Side-chain replacements in a nanobody designed against MprA

The target is the response regulator MprA from Burkholderiaceae.

Target sequence: MHQPLRILVVDDHELGAQAVALAMTFAGYEAQFAFSGEDALRRLASWTPDIAILDVNMPPPNGFQLAATLRGRRDTEGIYLIAHTSMEESEVQNQGVQAGFDAFCRKGAGADPLMAIISDVQAPN

Starting nanobody, numbered sequentially along the chain: QLQLVESGGGLVQAGGSMRLSCAASRNVRVLNVGWHRQAPGKQRELVAKIGIRDTDYADSVKGRFTISRDNTKNTVYLQMNSLKVEDTAVYYCAAYYLSTKKEYWGQGTQVTVSS

All structures and binding effects here are model predictions, so experiments might show something different.

The first design makes the replacement Tyr97His in the nanobody's CDR3 loop, where the tyrosine rests against Asp120 on a target helix. Owing to this replacement, the complex is predicted to weaken. The model cannot place the variant reliably, perhaps because the smaller ring covers less of the helix. The starting nanobody remains the reference, meaning the best design so far and the one on which the next is built.

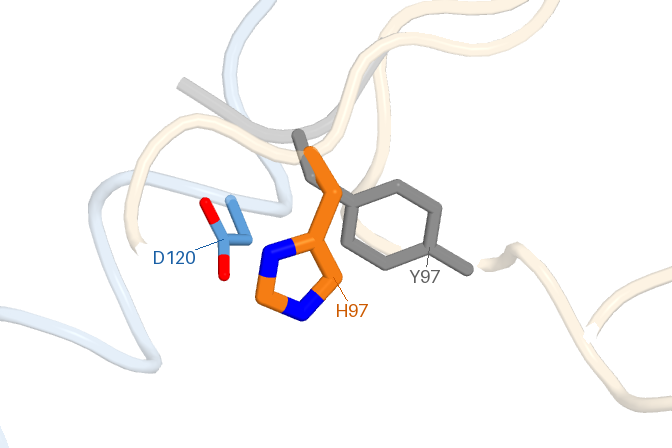
Tyr97His is laid onto the reference pose, with the old side chain in gray, the new one in orange and target Asp120 in blue. In every panel, a dashed line is a polar contact in that particular model; the text counts only contacts that most of the models share.

Asp54Met changes a CDR2 residue that has no consistent contact with MprA. Computed against the reference, the outcome is negative for binding, and Asp54 stays. No dependable pose emerges, and the contacts do not explain the loss.

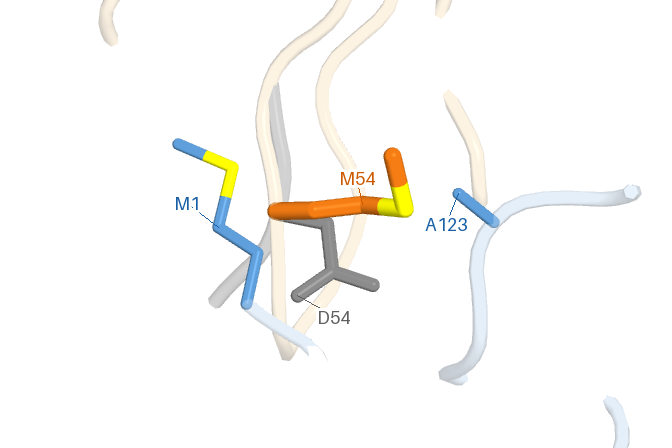
Asp54Met is overlaid on the reference pose near target Met1 and Ala123.

Tyr97Asn exchanges the ring lying against target Asp120 for a short amide. When modeled, it appears to impair binding and is dropped. The variant's placement is uncertain, but with histidine and asparagine both falling short, the broad face of tyrosine may be what matters.

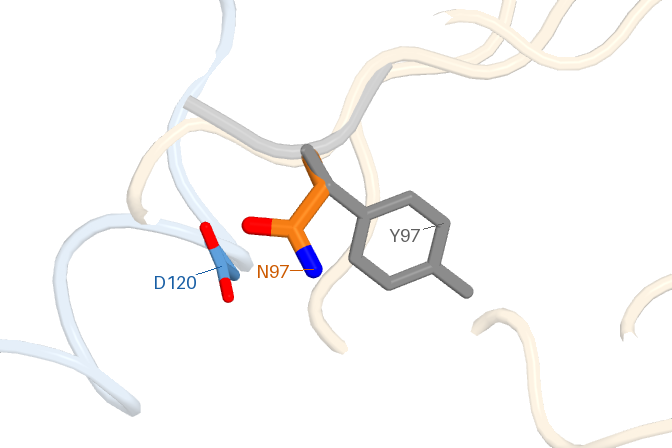
Tyr97Asn is overlaid on the reference pose beside target Asp120.

Asn32Phe alters CDR1, where the asparagine hydrogen bonds to the backbone of target Gln122 and sits against that residue and Ala123. With this replacement, the predicted complex weakens, so Asn32 is retained. There is no trustworthy pose to inspect, though phenylalanine cannot make the side-chain hydrogen bond and may be too bulky here.

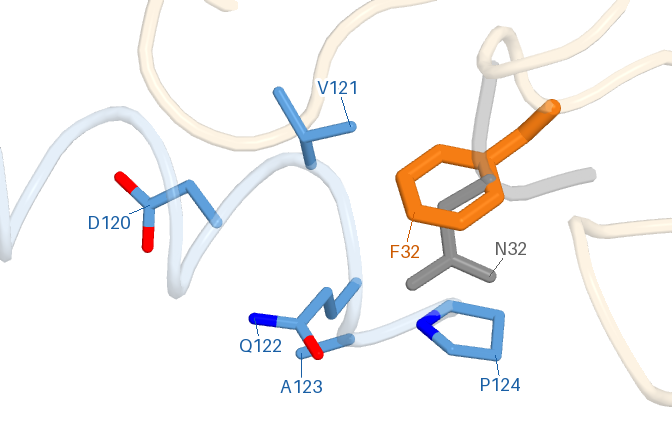
Asn32Phe is shown with target residues Asp120 through Pro124.

Arg53His replaces a CDR2 arginine that forms a salt bridge with target Asp50, lies against Leu5 and hydrogen bonds to the backbone of Gln3 and Pro4. Compared with the reference, the computed effect is unfavorable, and the design is set aside. Its pose is unresolved. Histidine is shorter and mostly neutral, so it probably cannot serve both the acid and the backbone.

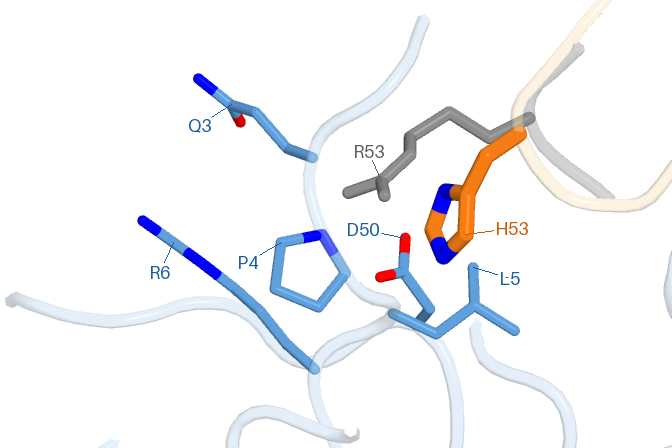
Arg53His is laid onto the reference pose among target Gln3, Pro4, Leu5 and Asp50.

The next design pairs Arg29Leu with Asn32Phe in CDR1. Arg29 forms a salt bridge with target Asp102, hydrogen bonds to the backbone of Gly78 and Ile79, and leans on Tyr80, while sitting near the like charge of target Arg71. The nanobody's Asn32 holds the target backbone at Gln122. Modeled together, the replacements appear to impair binding, and neither is kept. No clear arrangement emerges. Both remove polar groups, but this design cannot apportion the loss.

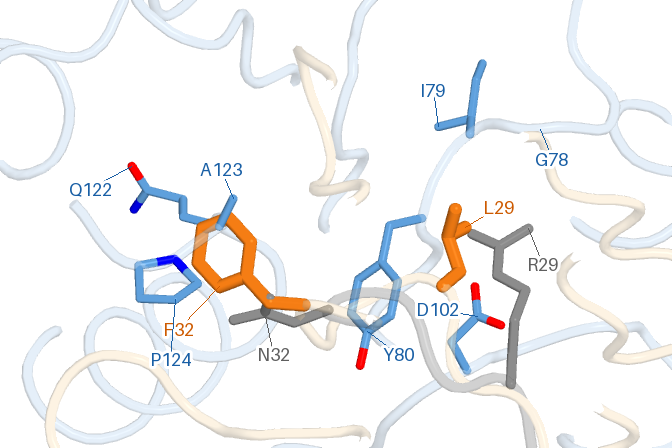
Arg29Leu and Asn32Phe are overlaid on the reference pose near target Gly78, Tyr80, Asp102 and Gln122.

Ile52Trp and Arg53Asn change neighbors in CDR2. Ile52 nestles against target Leu5, Asp50 and Val121, sharing a backbone hydrogen bond with the valine, while Arg53 pairs with Asp50. Owing to the two replacements, the complex is expected to weaken, and the reference stands. The model finds no convincing fit. Lost charge, added bulk or both could be responsible.

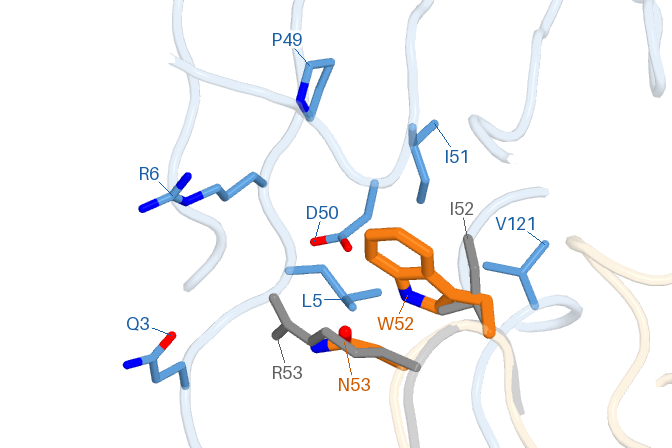
Ile52Trp and Arg53Asn are laid onto the reference pose near target Gln3, Leu5, Asp50 and Val121.

Ser99Glu replaces a CDR3 serine that touches target Ala116 and hydrogen bonds to Asp120 through both its backbone and its hydroxyl. Against the reference, the computed result is negative, so serine stays. The new contacts are uncertain, but a longer, negatively charged side chain would plausibly be repelled by Asp120.

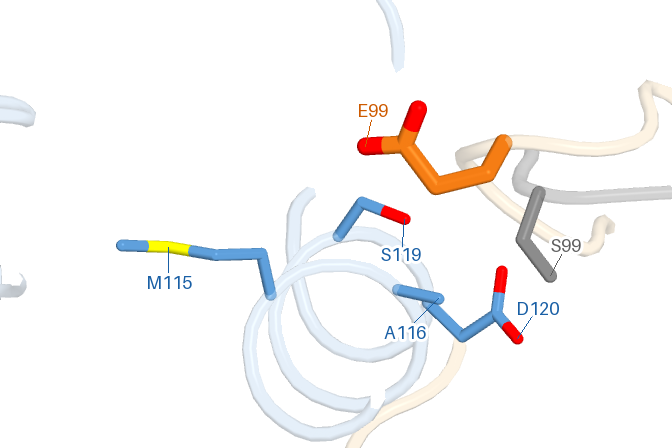
Ser99Glu is overlaid on the reference pose beside target Ala116, Ser119 and Asp120.

Arg29Leu now comes alone, removing the arginine that links target Asp102 with the Gly78 and Ile79 backbone. In the model it appears to impair binding and is discarded. No settled pose results. The arginine's polar bonds seem to be worth more than any relief from repulsion by target Arg71.

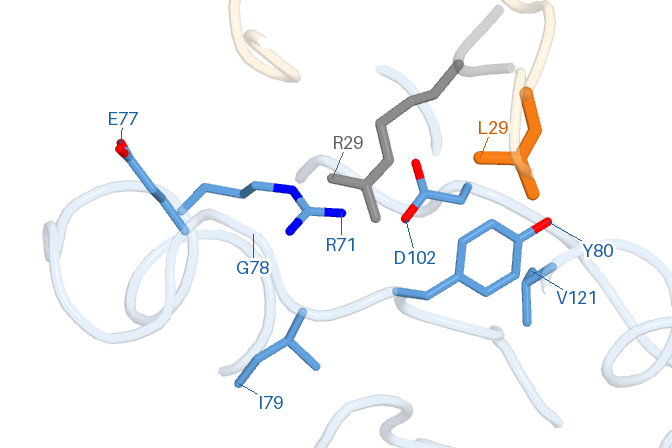
Arg29Leu is laid onto the reference pose among target Arg71, Gly78, Ile79, Tyr80 and Asp102.

Arg29Gly takes away that same side chain entirely, along with its reach to target Tyr80 and Asp102. As a result, the predicted complex weakens, and Arg29 remains. This variant also lacks a reliable placement. Glycine may loosen the loop, but the simpler explanation, shared with leucine, is the missing charged group.

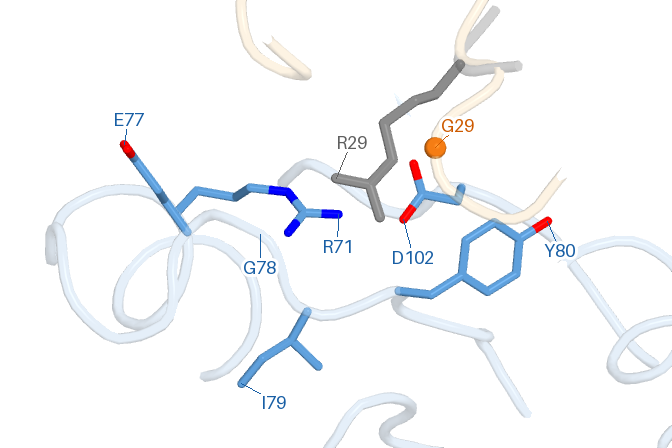
Arg29Gly is overlaid on the reference pose near target Arg71, Gly78, Ile79, Tyr80 and Asp102.

Arg29Tyr and Tyr96Glu together replace the partner of target Asp102 and a CDR3 tyrosine that only grazes target Asp120. Computed against the reference, the pair is negative for binding and is not carried forward. The binding geometry is unclear. Losing the salt bridge would fit the other position 29 results, although a new acid near Asp120 could also contribute.

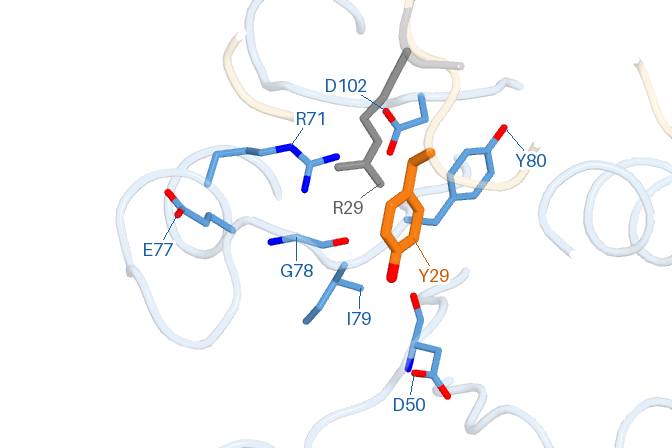
Arg29Tyr is laid onto the reference pose beside target Arg71, Gly78, Tyr80 and Asp102.

Leu31Pro changes a CDR1 leucine that sits against target Tyr80 and Val121. When modeled, it appears to enhance binding greatly, and this design becomes the reference. Pro31 keeps both contacts and adds target Asp120. Nearby, the nanobody's Asn32 gains hydrogen bonds to the backbone of Asp120 and Val121, and its Val28 meets target Asp102.

There are losses too: the nanobody's Ile52 gives up target Leu5 and its backbone bond to Val121, and framework Asn71 leaves target Gly78. Proline restricts its own backbone, so it may hold CDR1 in a shape that presents the neighboring residues better.

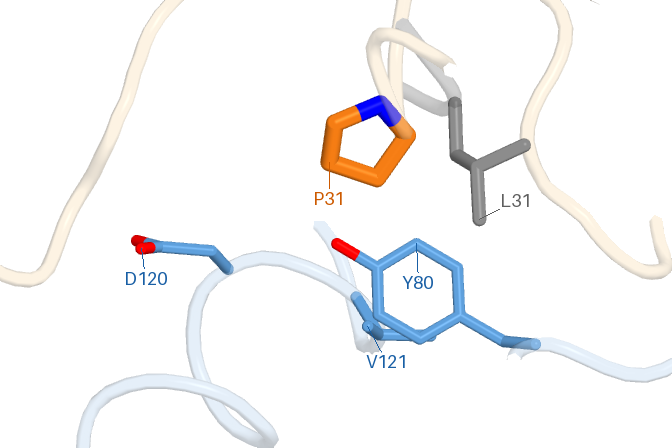
Leu31Pro is shown against target Tyr80, Asp120 and Val121.

On this new reference, Asn32Ser shortens the side chain that bonds to the backbone of target Asp120 and Val121. Owing to the replacement, the modeled complex weakens, and asparagine is kept. Serine bonds to the Gln122 backbone instead. The nanobody's Lys49 picks up target Ala123, while Ile52 touches target Ile51 and recovers its backbone bond to Val121. These additions apparently do not make up for the amide's hold on the end of the helix.

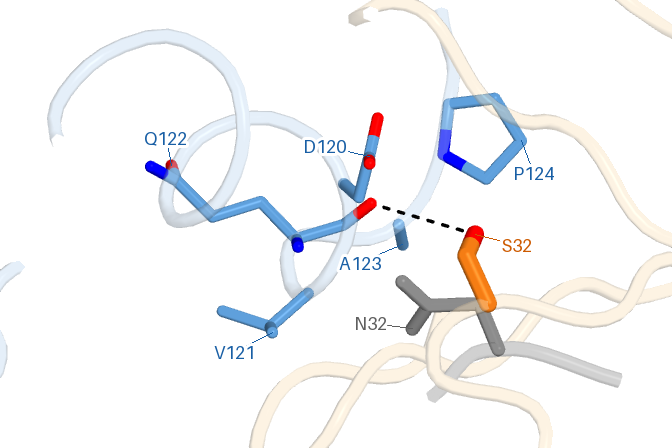
Asn32Ser is shown alongside target residues Asp120 through Pro124.

Arg29Ala and Ser99Asn alter both the salt bridge to target Asp102 and the hydroxyl that bonds to target Asp120. Relative to the reference, the computed outcome is strongly negative, and both are dropped. The model offers no credible pose. Disturbing two polar anchors at once may explain the size of the loss, though their shares cannot be separated.

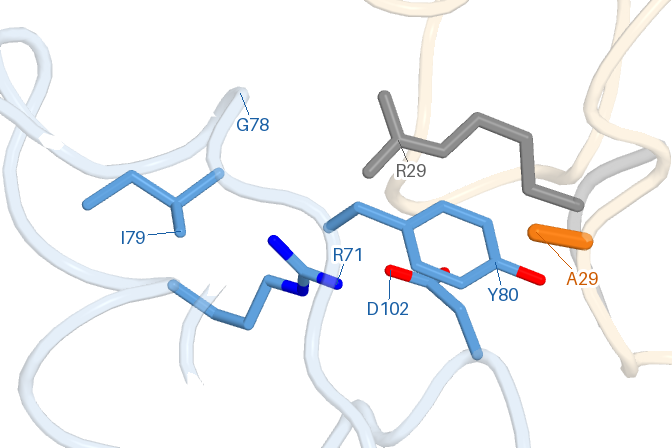
Arg29Ala is shown with target Arg71, Gly78, Ile79, Tyr80 and Asp102.

Ile52Trp is next made by itself, at a point where the isoleucine contacts target Asp50, Tyr80 and Val121. In the model it appears to impair binding, so Ile52 stays. Tryptophan keeps Tyr80 and Val121 and makes a backbone bond to the latter, but loses Asp50. In CDR1, Arg29 loses its bond to target Gly78, and Asn32 its bond to Val121. The large ring may nudge the nanobody enough to disturb that loop.

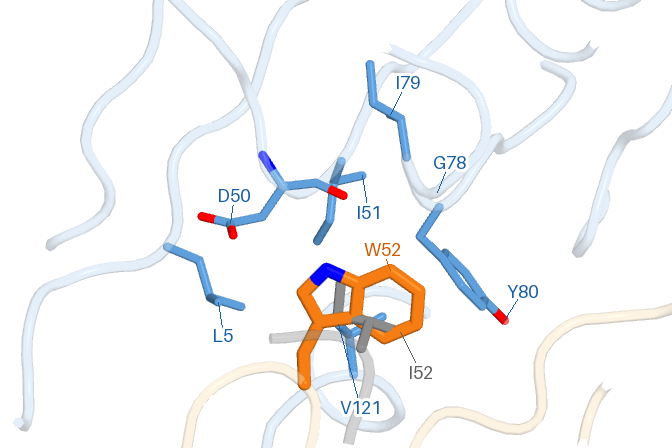
Ile52Trp is shown among target Leu5, Asp50, Gly78, Tyr80 and Val121.

Asn32Pro puts a second proline directly after Pro31, replacing the amide that bonds to the target backbone at Asp120 and Val121. With this change, the complex is predicted to weaken sharply, and the reference is unchanged. Pro32 merely rests on Val121, and Pro31 loses contact with Asp120. Proline cannot donate hydrogen bonds, and consecutive prolines may also distort the loop.

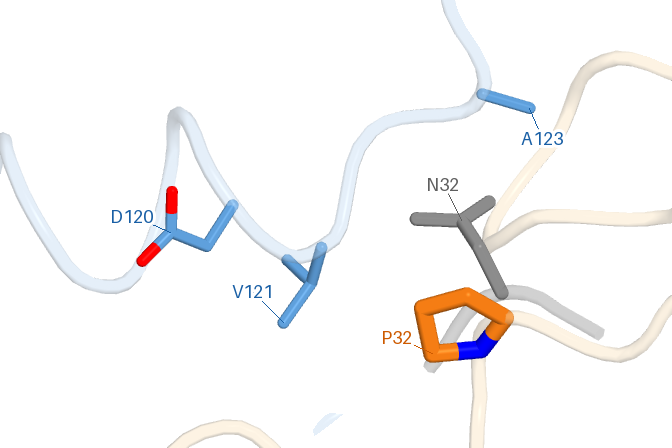
Asn32Pro is shown beside target Asp120, Val121 and Ala123.

Val28Thr and Lys49Phe come as a pair. Val28 in CDR1 lies against target Asp102, while Lys49 in CDR2 only brushes target Pro124 and Asn125. Computed against the reference, the outcome is positive for binding, and both replacements enter the new reference. Thr28 keeps the Asp102 contact, Phe49 settles onto target Ala123 and Pro124, and the nanobody's Leu98 gains contact with target Ser119 and Pro124. An aromatic ring plausibly suits the nonpolar alanine and proline, and threonine may suit an acidic neighbor, but neither replacement can be credited alone.

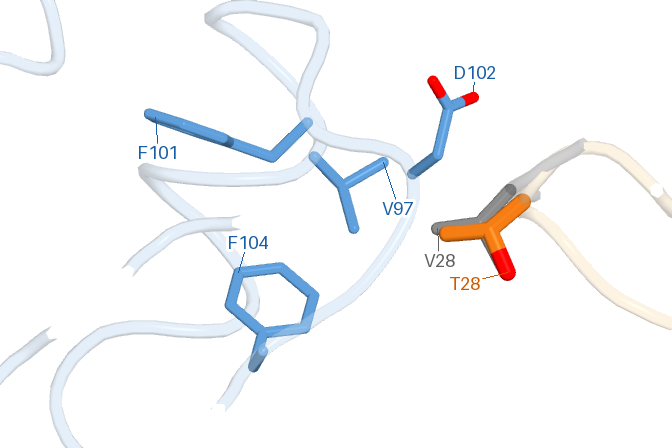
Val28Thr is shown with target Val97, Phe101, Asp102 and Phe104.

Leu98Gln replaces the CDR3 leucine that touches target Ser119 and Pro124 and bonds through its backbone to Asp120. When modeled, it appears to enhance binding and is carried forward. Glutamine retains the Ser119 contact and the backbone bond but leaves Pro124. The contacts do not explain the gain, although a polar side chain may be more comfortable beside this polar stretch of helix.

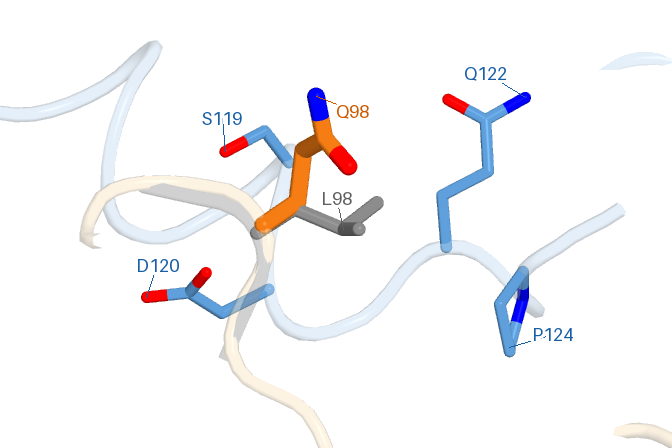
Leu98Gln is shown near target Ser119, Asp120, Gln122 and Pro124.

The best design overall combines Val28Thr, Leu31Pro, Lys49Phe and Leu98Gln. It is predicted to bind far better than the starting nanobody, and its interface is modeled with confidence.

Final sequence: QLQLVESGGGLVQAGGSMRLSCAASRNTRVPNVGWHRQAPGKQRELVAFIGIRDTDYADSVKGRFTISRDNTKNTVYLQMNSLKVEDTAVYYCAAYYQSTKKEYWGQGTQVTVSS

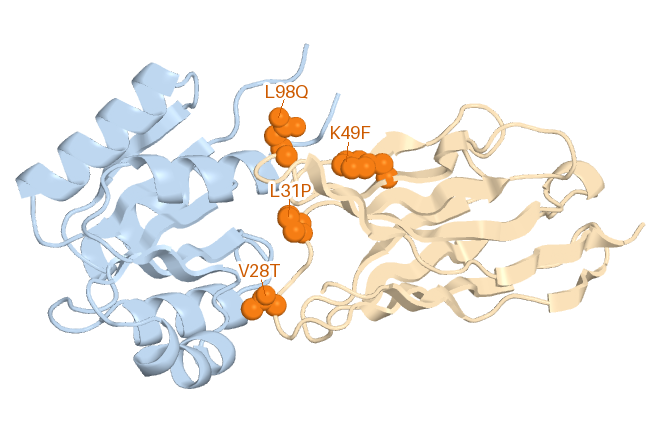
The whole final complex shows MprA in pale blue and the nanobody in pale orange, with side chains that differ from the start as orange spheres.

The predictions favor a binder that meets MprA's acidic residues and exposed backbone with well-placed hydrogen bond donors. Arg29 pairs with target Asp102 and Arg53 with target Asp50, and each also reaches the backbone of a target loop. Asn32 holds the target backbone from Asp120 to Gln122, while the ring of Tyr97, the backbone of Gln98 and the small hydroxyl side chain of Ser99 gather around Asp120.

Between these polar anchors, target Tyr80 and Val121 are best served by compact nonpolar residues: proline at binder position 31, which gives the largest predicted gain, and isoleucine at 52. The models also favor glutamine over leucine at 98, and the combination of Thr28 with Phe49, whose ring covers target Ala123 and Pro124.

The predictions argue against removing either arginine, shrinking Tyr97, putting an acid at 99 or enlarging 52 to tryptophan. They prefer asparagine at 32 to every alternative tried, and aspartate to methionine at 54, even though that aspartate makes no steady contact. Proline needs particular care, since it is strongly favored at 31 and strongly disfavored when added just one residue along.